The surface covered by the binder spans a group of helices, the neighboring strands and a loop on the target, a bacterial PadR-family transcription regulator domain. Aromatic and positively charged side chains lie along it. The binder is a nanobody, with three binding loops (CDR1, CDR2 and CDR3) on a supporting framework. All structures and binding outcomes here come from computation, and none has been measured.

Target sequence: MCHSNGECSPGTCNCRGGKIERFIEPCILLLLKKNHPAHGYELLDKLSEYEINSDSGALYRTLRRLEDEKMVISAWETHGAGPAKRMYEITLSGETLLKNWIANFKKTKRTLDKFISEFNEIGSDN

Starting nanobody: QVQLVESGGGLVQAGGSLRLSCAASGSTLSLYDVGWYRQAPGKQRDFLAVISPDGDTKYADSVKGRFTISRDNAKNTAYLQMNSLKVEDTAVYYCAADHWLTPDKSYWGQGTQVTVSS

Co-folded model of the target and the binder:
């Protein structure tokens, strides 16, 4: 956590080191590809494993938008003992979108690897 | 916490109509799926209809075309419009709310009696 007054202790915040912004969309697509079909709560639990902390409203809006765009589909489960619940699955179009995200991640990774390598070369000369 | 109160039940003749309301308090329904269920004496509780926060719906085959679920987020209320009622529709009607994301507890209303006479 970063303080607005510029105070930052090592190991307690990352305000200048960069961080992966919310990649809710590609994470949802990946999780649905791995663990289909899924309830929304299973998705939230799995997202925390990637250190993505999102509120339920943002997750809901993302899932509904992905369905509107036909990247996922859903169906109601109405035969259980409790209230009806919605299940989600990734579509073929959703898998293509995920592949596009992965391609972009690979490009970013190469750039980051180059920066890290150049920094490490400075250290090895000493 | 969500508290649900059903209203609008009563006695109606076959072929008639009723509109049930499910008013919520304690929290907004904005992230809840809201459903309607019914239970006749000696029978299991039947699913009737469900509506998502964004208005997507599903109906049981037995009521499709006769019943319509809706919601009014400004009034924190969901509705069940019941048309072409049959004697077989006689039951206690319940609404239930379940957070779309965290289903650790479902909230149920007390129920409202609907009696359809021939």
């Amino acid at each position: 956590m970063c303080h607005s007054n510029g105070e930052c202790s090592p190991g307690t915040c990352n305000c200048r080191g960069g961080k992966i912004e919310r990649f809710i969309e590609p994470c949802i697509l990946l999780l649905l590809k791995k663990n289909h079909p899924a309830h929304g709560y299973e998705l939230l639990d799995k997202l925390s494993e990637y250190e993505i902390n999102s509120d339920s409203g943002a997750l809901y809006r993302t899932l509904r938008r992905l369905e509107d765009e036909k990247m996922v589909i859903s169906a109601w489960e109405t035969h259980g003992a409790g209230p009806a619940k919605r299940m989600y699955e990734i579509t073929l179009s959703g898998e293509t979108l995920l592949k596009n995200w992965i391609a972009n991640f690979k490009k970013t990774k190469r750039t980051l690897d180059k920066f890290i390598s150049e920094f490490n070369e400075i250290g090895s000369d000493n | 916490q969500v508290q649900l109160v059903e209203s609008g039940g009563g006695l109606v003749q076959a072929g008639g109509s009723l509109r049930l309301s499910c008013a919520a308090s304690g929290s907004t329904l904005s992230l809840y799926d809201v459903g309607w269920y019914r239970q006749a004496p000696g029978k299991q509780r039947d699913f009737l209809a469900v509506i998502s926060p964004d208005g997507d719906t599903k109906y049981a085959d037995s009521v499709k075309g006769r019943f319509t679920i809706s919601r009014d987020n400004a009034k924190n209320t969901a509705y069940l419009q019941m048309n072409s009622l049959k004697v077989e529709d006689t039951a206690v009607y319940y609404c239930a709310a379940d957070h779309w994301l965290t289903p650790d507890k479902s909230y149920w209303g007390q129920g409202t009696q609907v009696t359809v006479s021939s």

Numbering runs sequentially along each chain, without an antibody numbering scheme. At the start, CDR3 reaches the target's helices with Trp100 and Leu101, while CDR2 lies across the target's Tyr60, Arg64, Trp76 and Arg86. The framework meets the target loop around Pro83. Each round mutates the template, meaning the best nanobody so far, and is compared with it.

What happens with Thr28Ser in CDR1? It is predicted to be harmless, with no gain either, so the template stays. Neither side chain keeps steady contact with the target, which probably leaves little at stake in removing a methyl group.

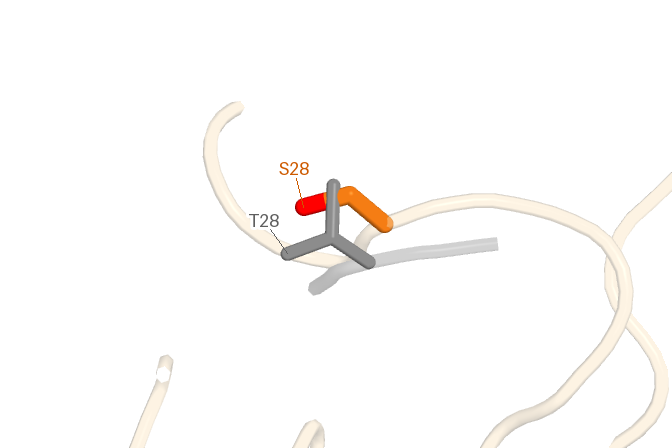
Thr28Ser, with no target residue close enough to draw; close-ups show the old side chain in gray, the new one in orange and target residues in blue. Only one of the repeated predictions is pictured each time, with dashes for its possible hydrogen bonds; the description keeps to bonds found in a majority of the models.

How does Asp33Arg/Leu101Val, in CDR1 and CDR3, fare? The pair is predicted to bind far worse and is dropped. Asp33 rests against the target's Trp76, and Leu101 against its Gly40, Tyr41, Leu44 and Ser56, but the mutant cannot be placed reliably. A long positive side chain may suit this arginine-bearing surface poorly, though either mutation could be responsible.

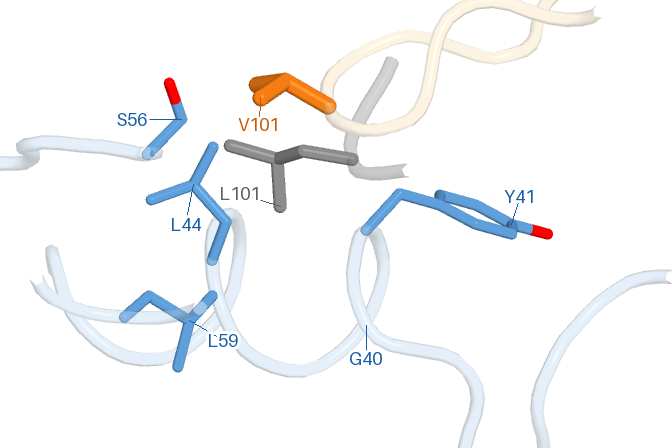
Leu101Val beside the target's Gly40, Tyr41, Leu44, Ser56 and Leu59.

What about Val50Gln/Pro103Ile, in CDR2 and CDR3? This is expected to hurt badly, and the template stands. Val50 offers a compact, nonpolar surface to the target's Trp76 and Ala84, while Pro103 touches its Tyr41 and Lys85. No dependable binding arrangement emerges for the mutant. Polar glutamine may fit poorly in valine's place, but its effect cannot be separated from that of the isoleucine.

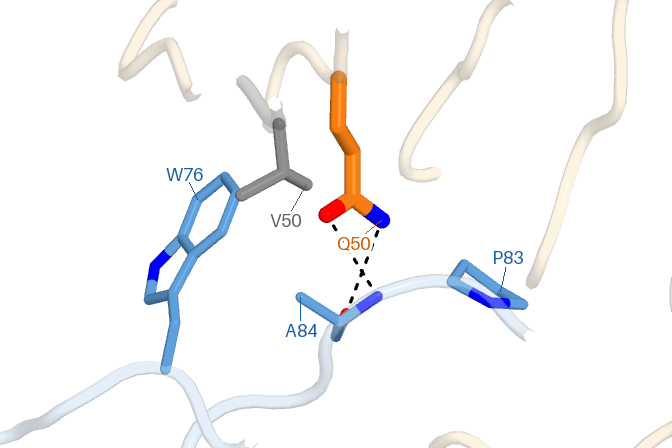
Val50Gln with the target's Trp76, Pro83 and Ala84.

Does Asp54Glu in CDR2 make a difference? By the score it is about level, and it is not kept. Aspartate hydrogen-bonds to the target's Tyr60 through both backbone and side chain, and forms a salt bridge, a pairing of opposite charges, with Arg64. The longer glutamate loses the backbone bond and some packing but keeps the side-chain bond and the salt bridge, which may be what matters most.

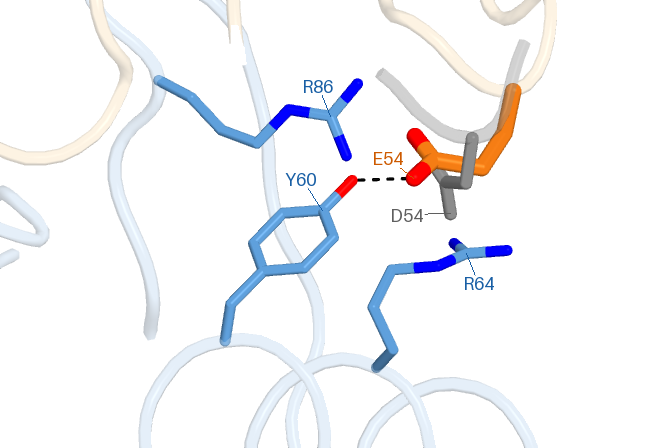
Asp54Glu with the target's Tyr60, Arg64 and Arg86.

What follows from Leu31Ile/Ser106Ala, in CDR1 and CDR3? Predicted binding hardly changes, and neither does the template. Ile31 gives up leucine's contact with the target's Gly57, while Ala106 lies against the target's Pro83 as serine does. Neither the Gly57 contact nor the serine hydroxyl appears essential.

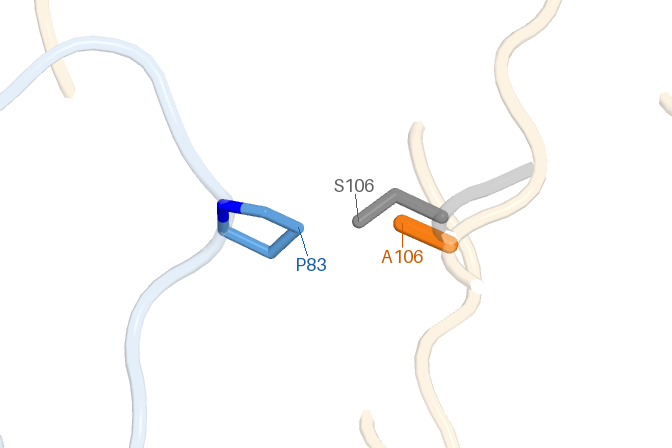
Ser106Ala next to the target's Pro83.

How do the CDR3 neighbors Leu101Phe/Thr102Lys perform? They are predicted to be harmless but no improvement, and are set aside. Phenylalanine trades leucine's contact with the target's Tyr41 for Leu59 and Tyr60, while the binder's Trp100 loses Leu59 and gains Tyr88. Lys102 only grazes the target's Tyr41, where threonine has no steady contact. The larger ring seems to redistribute the packing without improving it.

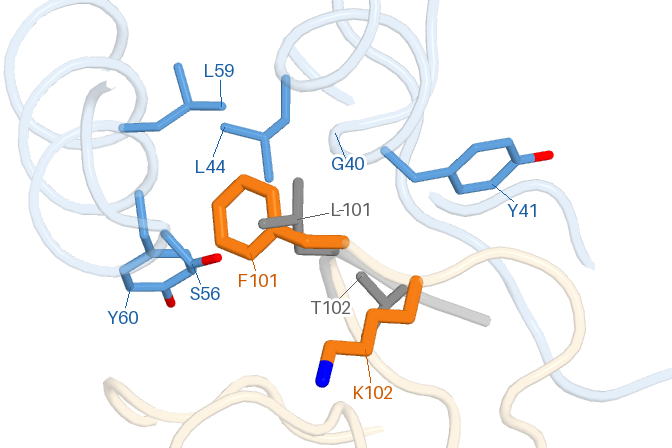
Leu101Phe/Thr102Lys among the target's Gly40, Tyr41, Leu44, Ser56, Leu59 and Tyr60.

What does Asp54Ser do in CDR2? It is inferior by the score, so aspartate stays. Serine still hydrogen-bonds to the target's Tyr60 and touches Arg64, but it loses the backbone bond and, being neutral, the salt bridge. Glutamate also loses that backbone bond without a penalty, which points to negative charge as the useful feature here.

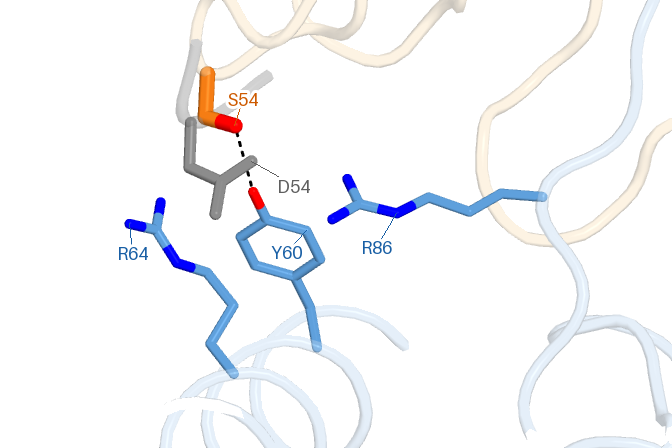
Asp54Ser with the target's Tyr60, Arg64 and Arg86.

What is the effect of Ser52Trp, also in CDR2? This mutant is predicted to bind much worse and is discarded. The small serine sits against the target's Trp76 and hydrogen-bonds to Arg86. With tryptophan there, the complex has no trustworthy model. The likely explanation is that a double ring cannot fit the space serine occupies.

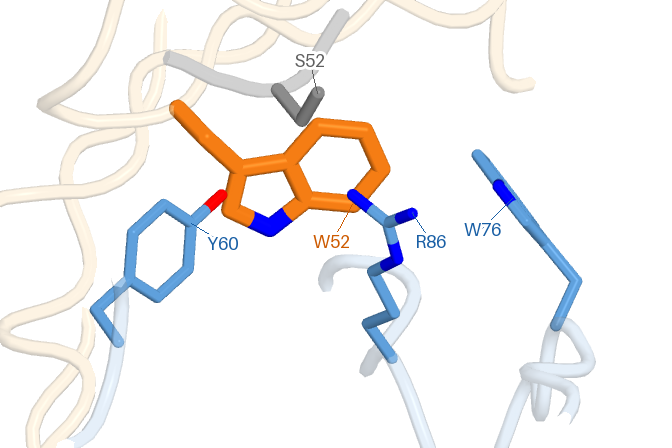
Ser52Trp near the target's Tyr60, Trp76 and Arg86.

And the CDR2 pair Ser52Trp/Pro53Tyr? It is expected to hurt severely, leaving the template as it is. Besides replacing the serine, it removes a proline that leans on the target's Tyr60, and again the nanobody cannot be positioned with confidence. Ser52Trp alone produces a large predicted loss, so we learn only that tyrosine does not rescue it.

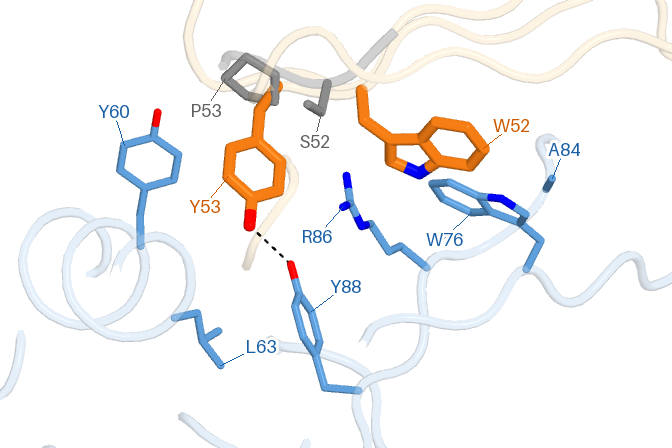
Ser52Trp/Pro53Tyr amid the target's Tyr60, Leu63, Trp76, Ala84, Arg86 and Tyr88.

Where does Leu29Ile/Pro103Lys, in CDR1 and CDR3, lead? The pair is predicted to be helpful and becomes the new template. Neither residue at position 29 holds a steady contact. Lys103 keeps proline's contact with the target's Tyr41 and loses the one with Lys85. These contacts do not explain the gain. Removing proline's backbone constraint might let CDR3 settle differently, but neither mutation is tested alone.

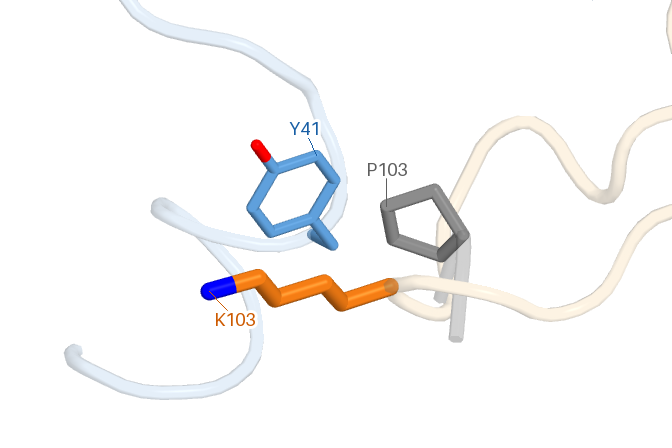
Pro103Lys beside the target's Tyr41, with the old binder overlaid on the new pose.

What comes of Leu101Ala in CDR3? It is predicted to bind better and is carried forward into the template. In the preceding design, leucine touches the target's Gly40, Leu44, Ser56 and Leu59, and its backbone hydrogen-bonds with Tyr41. Alanine only brushes this patch. However, the binder's Trp100 now contacts the target's Ser56 and hydrogen-bonds to its backbone, and the binder's Ser52 regains its bond to Arg86. A smaller neighbor may let the tryptophan seat better in this version of the loop.

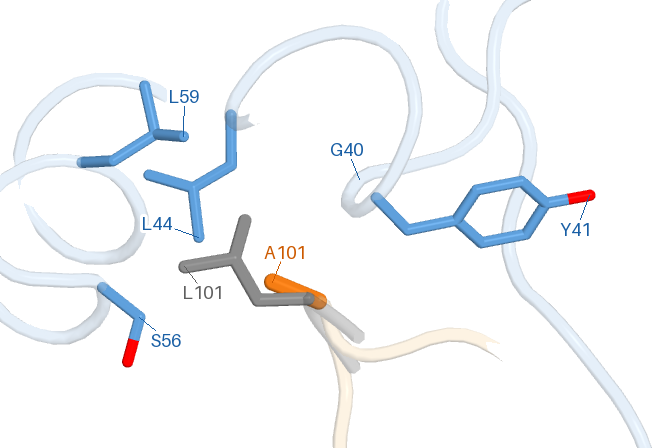
Leu101Ala with the target's Gly40, Tyr41, Leu44, Ser56 and Leu59.

How does Asp33Glu/Asp56Tyr, in CDR1 and CDR2, compare? It is predicted to be harmful and is not adopted. Glu33 still touches the target's Trp76. Tyr56 lies against the target's Trp76 and Arg86 but loses aspartate's hydrogen bond to the first and salt bridge to the second, although the binder's Asp54 now pairs with Arg86. The lost bonds, tyrosine's bulk or the longer glutamate could each contribute.

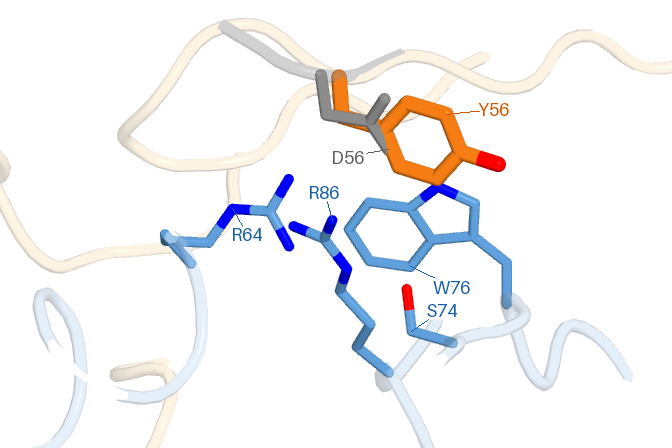
Asp56Tyr with the target's Arg64, Ser74, Trp76 and Arg86.

What about Asp56Ile/Ala96Val, in CDR2 and CDR3? The two are expected neither to help nor to hurt appreciably, and the template is retained. Ile56 touches the target's Arg86 but loses both of aspartate's bonds, and the binder's Asp54 again picks up the salt bridge. Val96 keeps alanine's contact with the target's Pro83, while the framework's Tyr37 and Trp108 lose theirs. The charge at position 56 thus seems replaceable, so its loss probably does not fully explain the previous round.

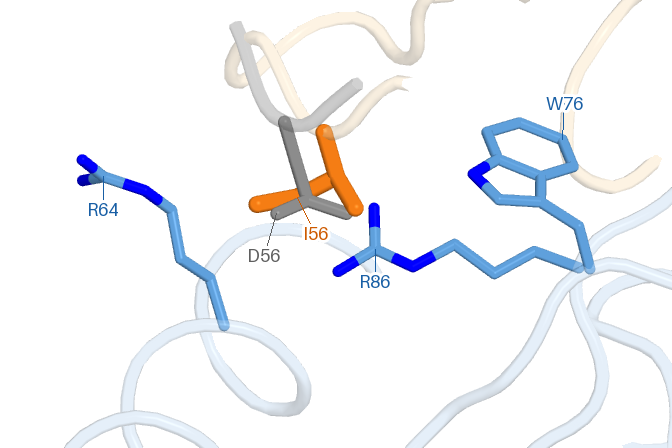
Asp56Ile with the target's Arg64, Trp76 and Arg86.

What results from Asp33Pro/Pro53Phe, in CDR1 and CDR2? This design is far inferior by the score and is left behind. The new residues keep the old partners, the target's Trp76 and Tyr60 respectively. Yet the backbone of the binder's Asp54 loses its bond to Tyr60, and Trp100 loses its bond to the target's Ser56. Adding one proline and removing another may distort the loops, though the blame cannot be divided.

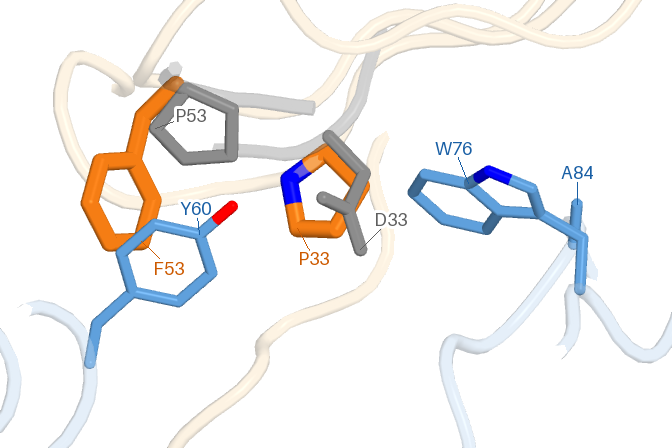
Asp33Pro/Pro53Phe with the target's Tyr60, Trp76 and Ala84.

How does Ser52Trp/Lys103Arg, in CDR2 and CDR3, turn out? Predicted binding is much worse, and both mutations are dropped. The template's Ser52 meets the target's Trp76 and Arg86, and Lys103 meets its Tyr41, but the mutant yields no credible complex. Lysine to arginine preserves the charge, so the earlier rounds make tryptophan the likelier cause.

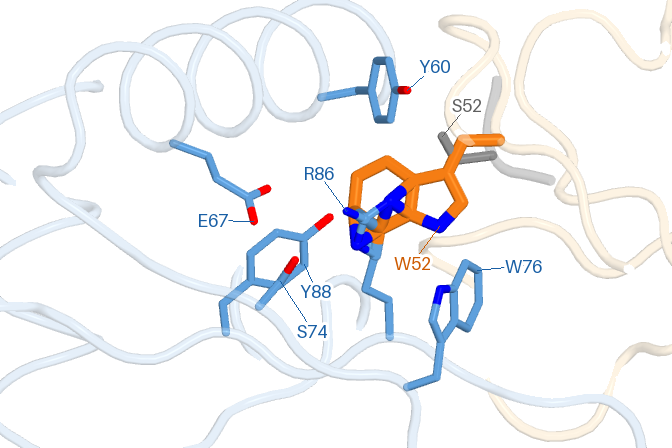
Ser52Trp among the target's Tyr60, Glu67, Ser74, Trp76, Arg86 and Tyr88.

What does Trp100Met do in CDR3? It is expected to hurt, so tryptophan remains. The ring system touches the target's Gly40, Ser56, Leu59, Tyr60, Leu63 and Tyr88 and hydrogen-bonds to the Ser56 backbone. Methionine keeps only the Tyr60 contact. It is hydrophobic too, but apparently too slender to fill the site, and it lacks the ring NH that donates the bond.

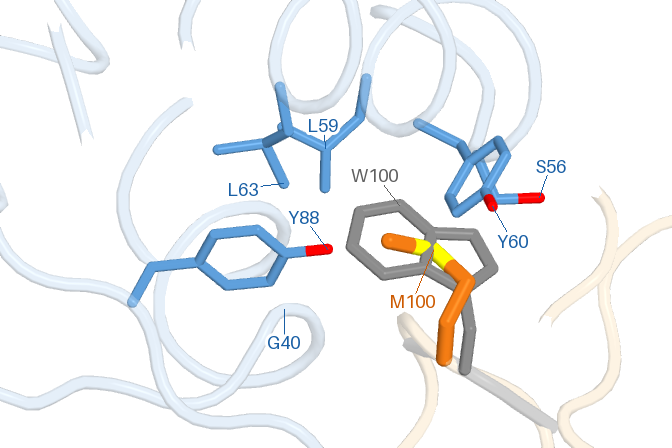
Trp100Met with the target's Gly40, Ser56, Leu59, Tyr60, Leu63 and Tyr88.

What happens with Ser52Arg/Asp56Tyr in CDR2? The combination is predicted to be very harmful and is not kept. Arg52 gains a salt bridge with the target's Glu67 and a hydrogen bond to Ser74, but brings its positive charge close to Arg86, serine's former bonding partner. Tyr56 touches the target's Trp76 without aspartate's bonds. The binder's Val50 and Pro53 also lose contact with the target's Ala84 and Tyr60, respectively. Crowding and repulsion plausibly outweigh the new bonds, though both mutations may play a part.

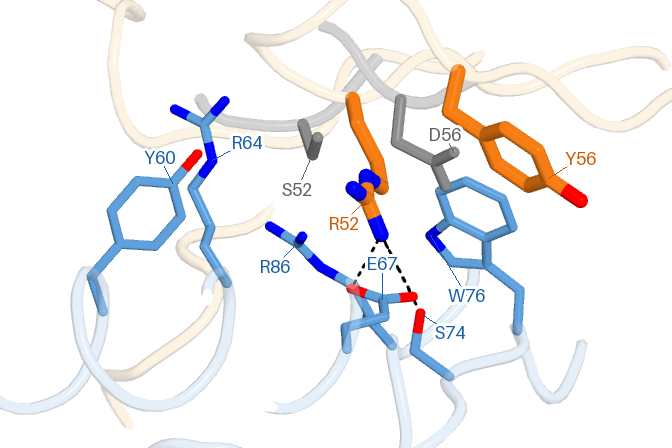
Ser52Arg/Asp56Tyr with the target's Tyr60, Arg64, Glu67, Ser74, Trp76 and Arg86.

The best design overall carries Leu29Ile/Leu101Ala/Pro103Lys. It is predicted to bind far better than the starting nanobody, and its interface is modelled with confidence.

Final nanobody: QVQLVESGGGLVQAGGSLRLSCAASGSTISLYDVGWYRQAPGKQRDFLAVISPDGDTKYADSVKGRFTISRDNAKNTAYLQMNSLKVEDTAVYYCAADHWATKDKSYWGQGTQVTVSS

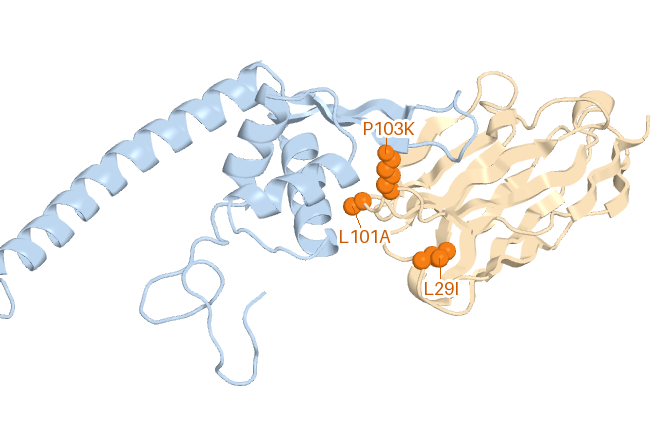
The final complex, with the target in pale blue, the binder in pale orange and side chains that differ from the start as orange spheres.

What, then, does this target want? The predictions favor a large aromatic side chain at binder position 100, where tryptophan fills the site around the target's Leu59, Tyr60 and Leu63. They favor a small alanine beside it, at least with Ile29 and Lys103 present. In CDR2 they favor an acid at 54 facing the target's Arg64 and a small, polar serine at 52 against Trp76 and Arg86, while position 56 appears more flexible. The binder's Tyr37, Phe47, Val50 and Trp108 cover the target loop around Pro83 and Ala84, and Asp98 pairs with the target's Lys85, although none of these is tested alone.

The predictions argue against bulk at 52, against removing the charge at 54 and against a slimmer side chain at 100. Mutations at 33, 50 and 53 deserve caution, since they appear only in pairs, all predicted to bind worse. Throughout, the modelled fit of the whole interface is a better guide than the extra contacts any one side chain can make.